Client: The target is a VapC family toxin from a type II toxin-antitoxin system of unclassified Spirochaetota.

Its sequence is: MKALDTNIIIRFLVNDDRKQGEAVKTLFIKAERRGESFFISNTVLLETIYVLDSVYEYDRQEILNALELMSMMKILVFENPVVVHDLIRSGRKSTVELEDLLVGLIAREHGCETTITFDKKAAASKLFEMLR

The starting binder is this nanobody: EVQLVESGGGLVQAGGSLRLSCAASGFTSSISVFYWYRQAPGKEREWVAAIANDGSTDYADSVKGRFTISRDNSKNTVYLQMNSLKPEDTAVYYCNVLFLDLGFNAYTYWGQGTQVTVSS

Predicted structure:
Amino acid sequence: MKALDTNIIIRFLVNDDRKQGEAVKTLFIKAERRGESFFISNTVLLETIYVLDSVYEYDRQEILNALELMSMMKILVFENPVVVHDLIRSGRKSTVELEDLLVGLIAREHGCETTITFDKKAAASKLFEMLR
Amino acid sequence: EVQLVESGGGLVQAGGSLRLSCAASGFTSSISVFYWYRQAPGKEREWVAAIANDGSTDYADSVKGRFTISRDNSKNTVYLQMNSLKPEDTAVYYCNVLFLDLGFNAYTYWGQGTQVTVSS
């Protein structure tokens, strides 16, 4: 099993480069036919969210829709599939930044009670608690 | 070529019910999610409910227990059963679909919306 770097995912989702976009789609078609899959780490997932927001100026719902699309693709294997599912659900119901939700959900999946933060906005989620 | 047509909106008294329909045409897909969104005057569009290919559903907290999303894959039609309607449910309701074709091309489409008005 091979892993995908963030730029492969971005070319797939944004499709702003014809040649690279077609190469990624060809890669995915071949993998589907062969019953193969690609690994997506939490690090790559976090970077994807950041790039979509900061570089491509996707709004919250566009980012969530992209993540939901990826979550349904059998050729993609996420490091923590439960975290991805919970990120999408929580992200639609909350105004907490998606990157913060991901941080808190990963910690909870590893058995953490909360994640300590200085960020008042993140602490609106029960995943976090303010220091002080 | 892909079209989403909403229907079933109207005027209803508080506590009443409506059933919205969203008929999709012009696509074939193995992976899709249908959404209902709504937009009240002067407010941002908000997510209401989702239903995936496998029938899994999710709801905004404000409608959970009152609204039910369902789909008929044979008709490419999605429904929103709205019960115990409140004046704050007054909005234009939009159907939205996200899907992949067999070539891994991603598509999103929006319907034109249907008005729901809930009077006191």

Where does it sit?

Consultant: On a mostly helical surface, where the target's hydrophobic Phe12, Phe28, Ile29, Leu69, Met72 and Met73 are accompanied by polar Lys25, Asn65, Glu68, Arg89, Arg92 and Lys93. Numbering is sequential along each chain, without an antibody scheme. All structures and effects here come from a structural model, so they are plausible predictions that no measurement has verified.

Client: What does the first round's binder mutation, N105R in CDR3, do?

Consultant: Computed binding goes down. Asn105 hydrogen-bonds to the target's Lys25. Arginine still touches that lysine but replaces the bond with a nearby positive charge, which probably repels it.

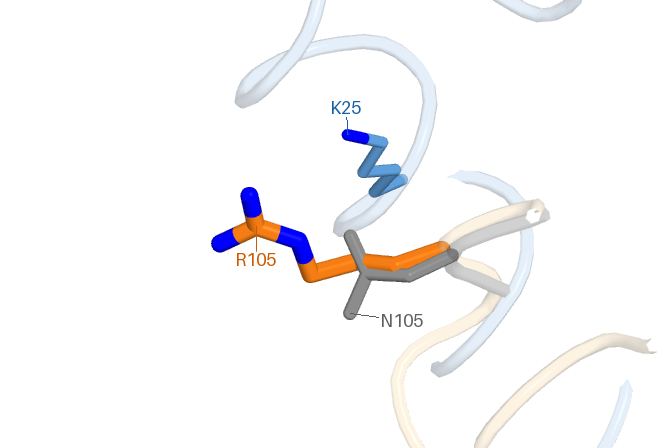
N105R, with the old side chain in gray, the new one in orange and target Lys25 in blue. Throughout, dashed lines are the polar contacts of just the one model drawn; the description keeps to bonds found in a majority of the models.

Client: And L102F, in the same loop?

Consultant: It is expected to enhance affinity and becomes the incumbent, the design that further mutations build on. Either side chain only grazes target Ile29. Binder Ile31 gains contact with target Leu69, so the benefit may be indirect.

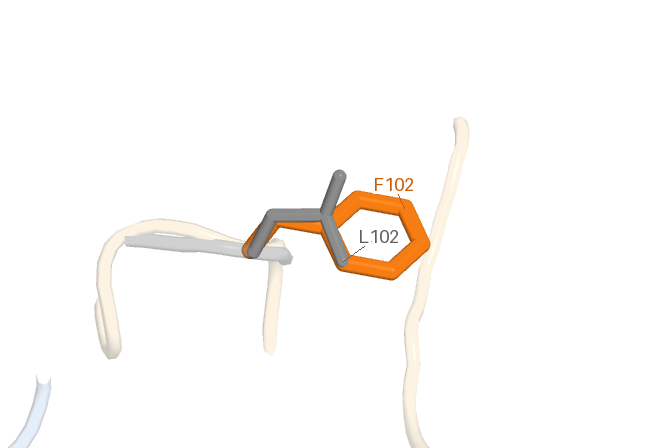
L102F, with no target residue near enough to draw.

Client: What about N105D?

Consultant: Computed binding drops sharply. Aspartate might seem a natural partner for target Lys25, to which asparagine hydrogen-bonds, but the binder can no longer be placed reliably, leaving no contacts to explain the loss.

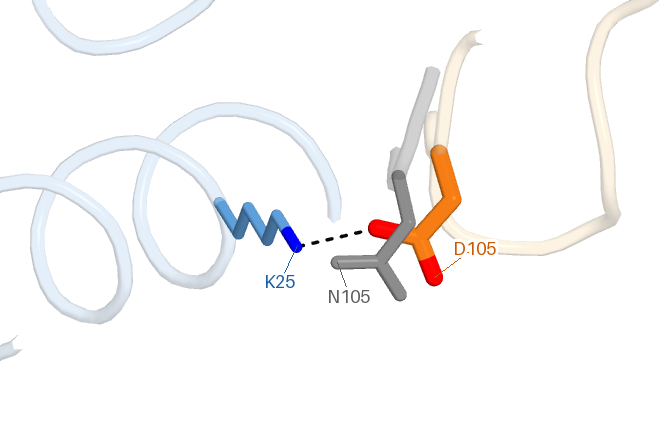
N105D beside target Lys25.

Client: How does G103R fare in CDR3?

Consultant: It is expected to reduce affinity. Like glycine, arginine hardly reaches the target's Lys25 and Ile29. Binder Tyr37 gains a hydrogen bond to target Gln61 while binder Ile31 loses target Leu69, so the cause is unclear.

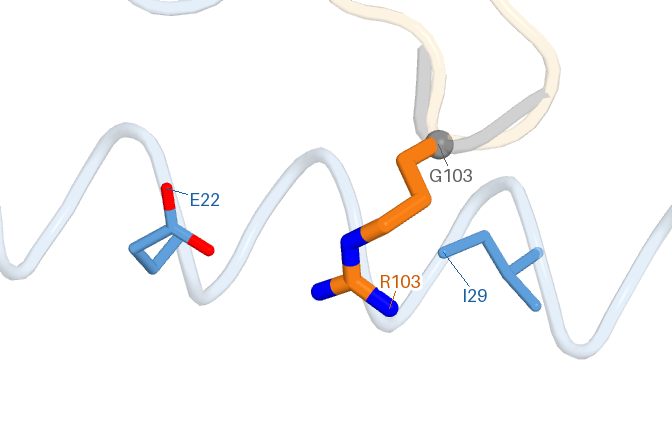
G103R with target Glu22 and Ile29.

Client: What happens with D58L in CDR2?

Consultant: Computed binding falls. Aspartate's salt bridge to target Lys93 gives way to leucine resting against target Arg89. A greasy side chain probably suits this positively charged patch poorly.

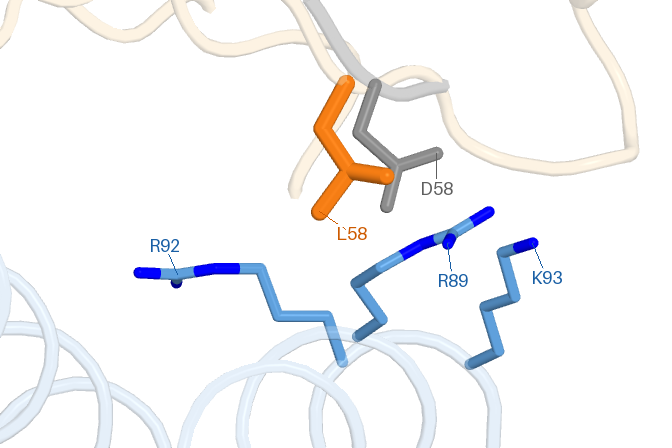
D58L with target Arg89, Arg92 and Lys93.

Client: And Y35G in CDR1?

Consultant: This is expected to reduce affinity greatly. Tyr35 hydrogen-bonds to the target's Asn65, Glu68 and Arg92 and lies against Asn65 and Arg92. Glycine, with neither ring nor hydroxyl, holds no lasting contact, and neighbouring interactions rearrange.

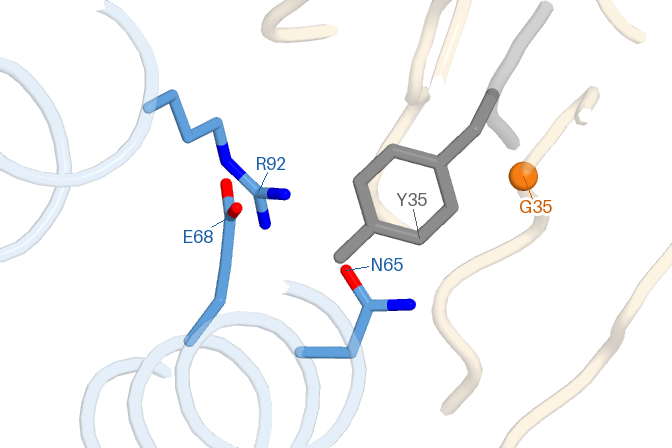
Y35G with target Asn65, Glu68 and Arg92.

Client: What does V33Q do nearby?

Consultant: Computed binding goes down. Glutamine touches the target's Glu68 and Met72 as valine does, but binder Ile31, Tyr35 and Phe104 each lose an interaction. The longer polar side chain may unsettle the surrounding fit.

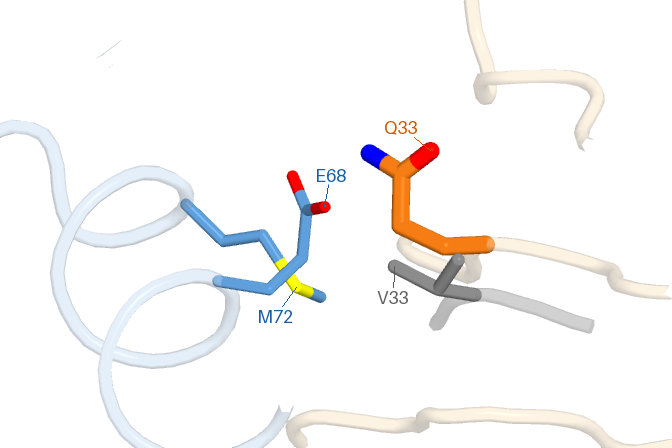
V33Q with target Glu68 and Met72.

Client: Suppose the next round is F102I?

Consultant: That is expected to reduce affinity, so Phe102 stays. Isoleucine likewise just brushes target Ile29, but binder Ile31 loses target Leu69. That contact arrives and leaves with the ring, suggesting phenylalanine helps seat the loops.

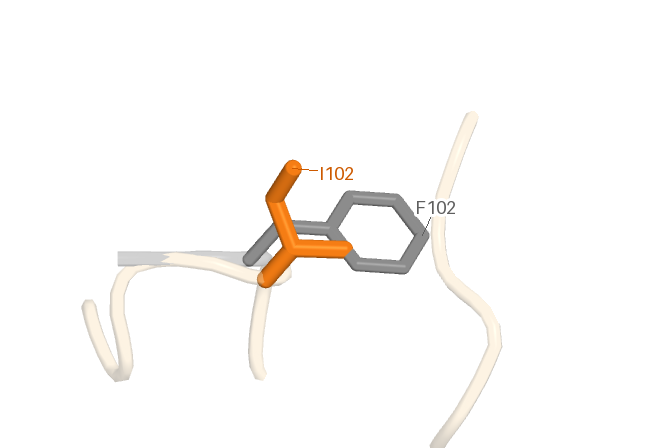
F102I, with no target residue within drawing range.

Client: How about G103L?

Consultant: Computed binding is essentially unchanged, and the incumbent keeps glycine. Both residues only skim the target's Lys25 and Ile29, so the added bulk seems to find little to grip.

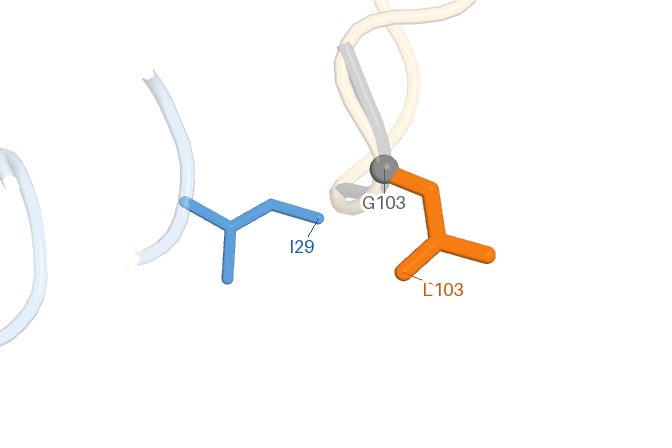
G103L beside target Ile29.

Client: And L100F in CDR3?

Consultant: Computed binding goes down steeply. Leu100 nestles against the target's Phe12, Leu69 and Met73. Phenylalanine reaches the same residues, but binder Ile31 loses target Leu69 and Met73, as though the rigid ring crowds the patch.

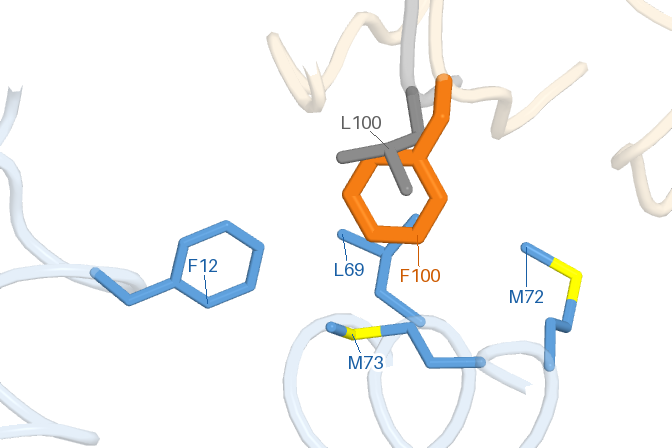
L100F with target Phe12, Leu69, Met72 and Met73.

Client: What does L100Y give?

Consultant: It too is expected to reduce affinity greatly. Tyrosine keeps leucine's partners, while binder Ile31 again loses target Leu69, and new polar contacts elsewhere don't compensate. Both rings probably have the wrong shape for this spot.

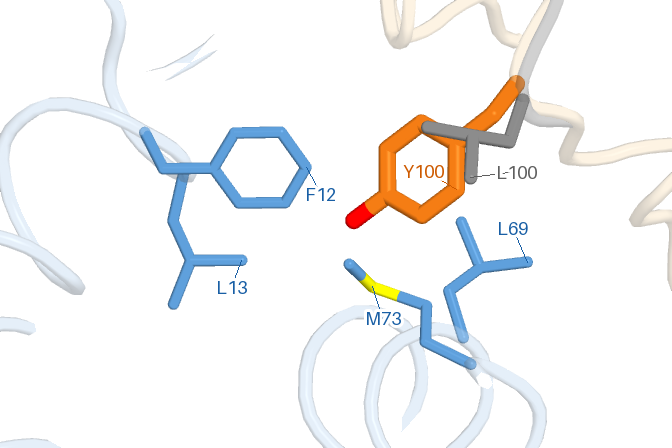
L100Y with target Phe12, Leu13, Leu69 and Met73.

Client: What about V33Y+G103L together?

Consultant: Computed binding declines. Tyr33 adds a hydrogen bond to target Glu68 and Leu103 settles against target Ile29, but binder Ile31 loses the target's Leu69, Met72 and Met73. Since G103L alone is neutral, the bulky tyrosine is the likelier cause.

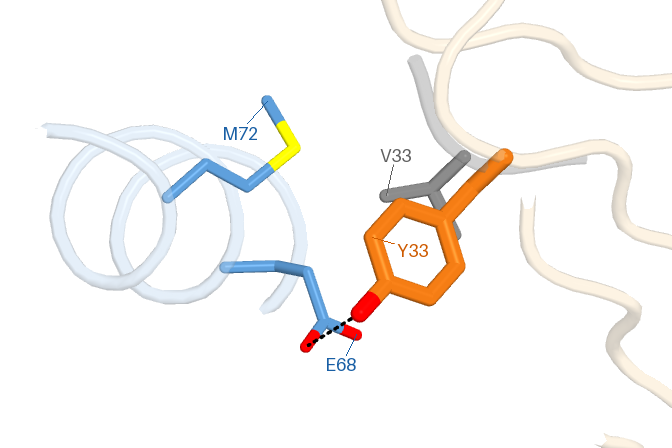
V33Y with target Glu68 and Met72.

Client: And V33I?

Consultant: Computed binding goes up, and Ile33 joins Phe102 in the incumbent. The target partners remain Glu68 and Met72. Isoleucine keeps valine's branched, hydrophobic character, and its extra carbon probably fills the space better without displacing neighbours.

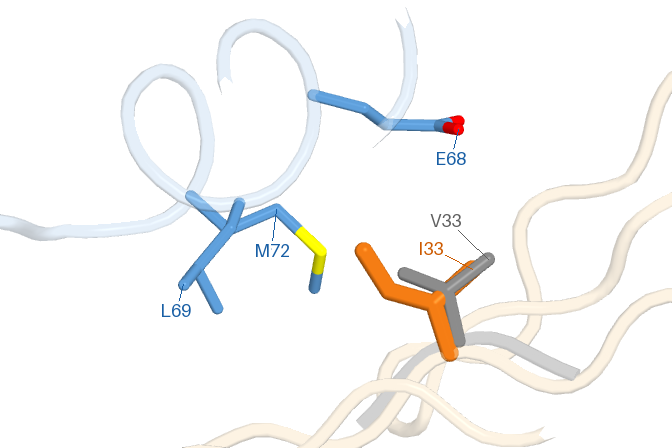
V33I with target Glu68, Leu69 and Met72.

Client: How does A52K+L98T, in CDR2 and CDR3, turn out?

Consultant: The pair is expected to enhance affinity, and both are carried forward. Lys52 keeps alanine's contact with target Met72 and adds a salt bridge to target Glu68. Thr98 touches target Asn65, as leucine does, and also Leu69. Among other shifts, binder Tyr37 gains a hydrogen bond to target Arg92, and binder Asp58 loses its bridge to target Lys93. Neither mutation appears alone, so the credit cannot be divided.

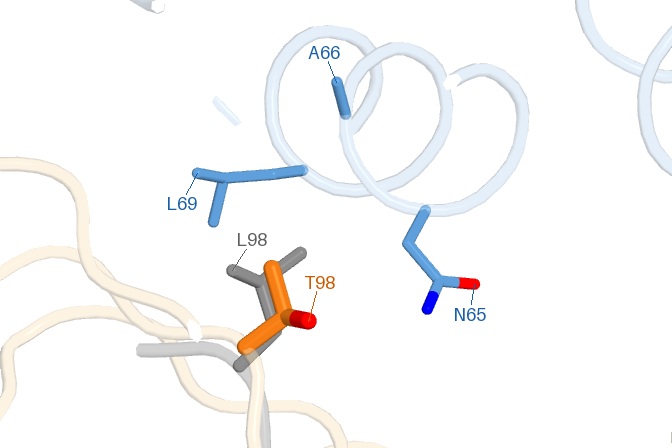
L98T with target Asn65, Ala66 and Leu69.

Client: What comes of Y35W?

Consultant: Computed binding goes down. Tryptophan still lies against the target's Asn65 and Arg92 but loses tyrosine's hydrogen bonds to them and to Glu68. An aromatic ring alone appears insufficient in this polar cluster.

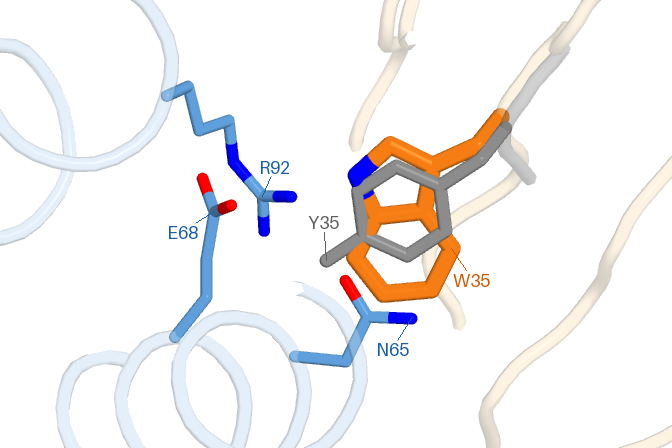
Y35W with target Asn65, Glu68 and Arg92.

Client: And I33K?

Consultant: It is expected to reduce affinity severely. Ile33 rests against the target's Glu68, Leu69 and Met72, whereas the lysine variant has no dependable predicted placement. A charge may be unwelcome against those hydrophobic residues despite the nearby glutamate, though no contacts confirm that.

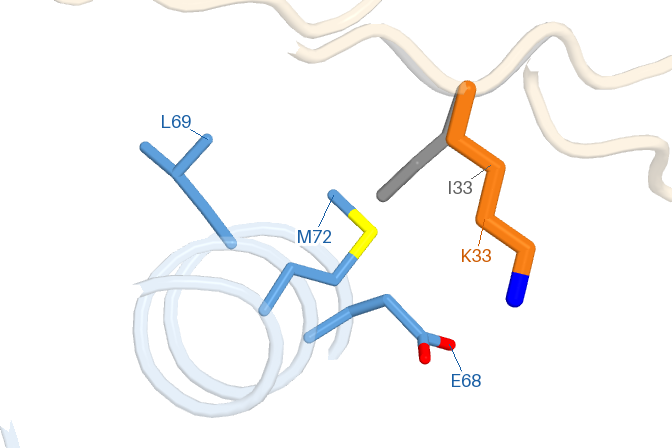
I33K with target Glu68, Leu69 and Met72.

Client: What does D58G do?

Consultant: Computed binding holds about level, and the incumbent keeps Asp58. Its salt bridge, now to target Arg89, disappears, and glycine makes no stable contact. The bridge seems dispensable here, so the earlier D58L penalty may reflect leucine itself or that round's different background.

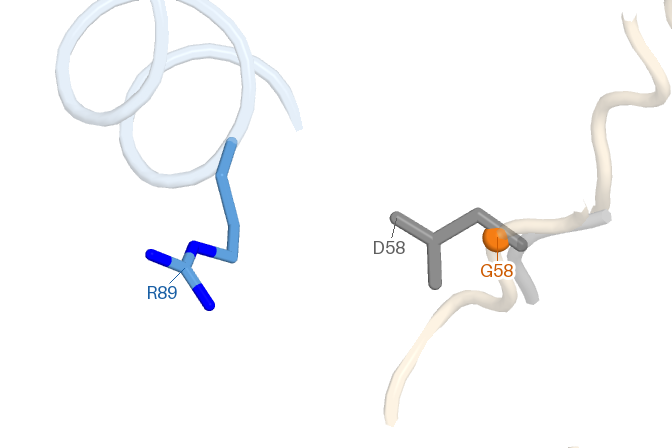
D58G beside target Arg89.

Client: How about A106Y in CDR3?

Consultant: Computed binding rises, making this the incumbent. Alanine touches only target Phe12, while tyrosine also reaches the target's Leu13, Ala66 and Leu69, and binder Leu100 regains target Leu69. The ring probably covers hydrophobic surface that alanine leaves open.

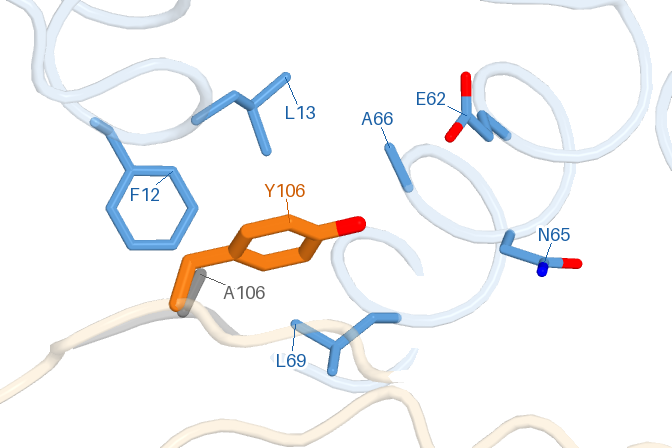
A106Y with target Phe12, Leu13, Glu62, Asn65, Ala66 and Leu69.

Client: Which design is best overall?

Consultant: The one carrying V33I+A52K+L98T+L102F+A106Y. Its computed binding is far above the starting design's, and its interface is predicted with confidence.

Its sequence is: EVQLVESGGGLVQAGGSLRLSCAASGFTSSISIFYWYRQAPGKEREWVAAIKNDGSTDYADSVKGRFTISRDNSKNTVYLQMNSLKPEDTAVYYCNVTFLDFGFNYYTYWGQGTQVTVSS

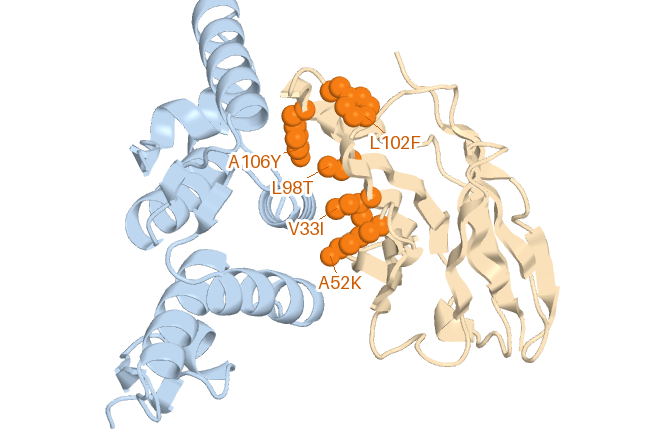
The final complex, with the target pale blue, the binder pale orange and side chains that differ from the start as orange spheres.

Client: So what does this target want from a binder?

Consultant: The predictions favor closely fitted hydrophobic coverage. The binder's Ile31, Ile33 and Leu100 supply aliphatic side chains around target Leu69, Met72 and Met73. Aromatics sit well at binder Phe104, over target Phe28 and Ile29, and Tyr106, against target Phe12 and Leu13, while binder Phe102 seems to help indirectly. Binder Ile31 and Phe104 are never varied, so their roles rest on contacts alone.

For the polar parts, they favor binder Tyr35 hydrogen-bonding to target Asn65, Glu68 and Arg92, and neutral Asn105 facing target Lys25. Binder Lys52, bridging to target Glu68, is favored together with Thr98.

On the binder, they argue against rings at 100, glutamine, lysine and probably tyrosine at 33, either charge at 105, arginine at 103, leucine at 58 and giving up Tyr35. A new contact is also a doubtful bargain when it pulls binder Ile31 off the hydrophobic patch.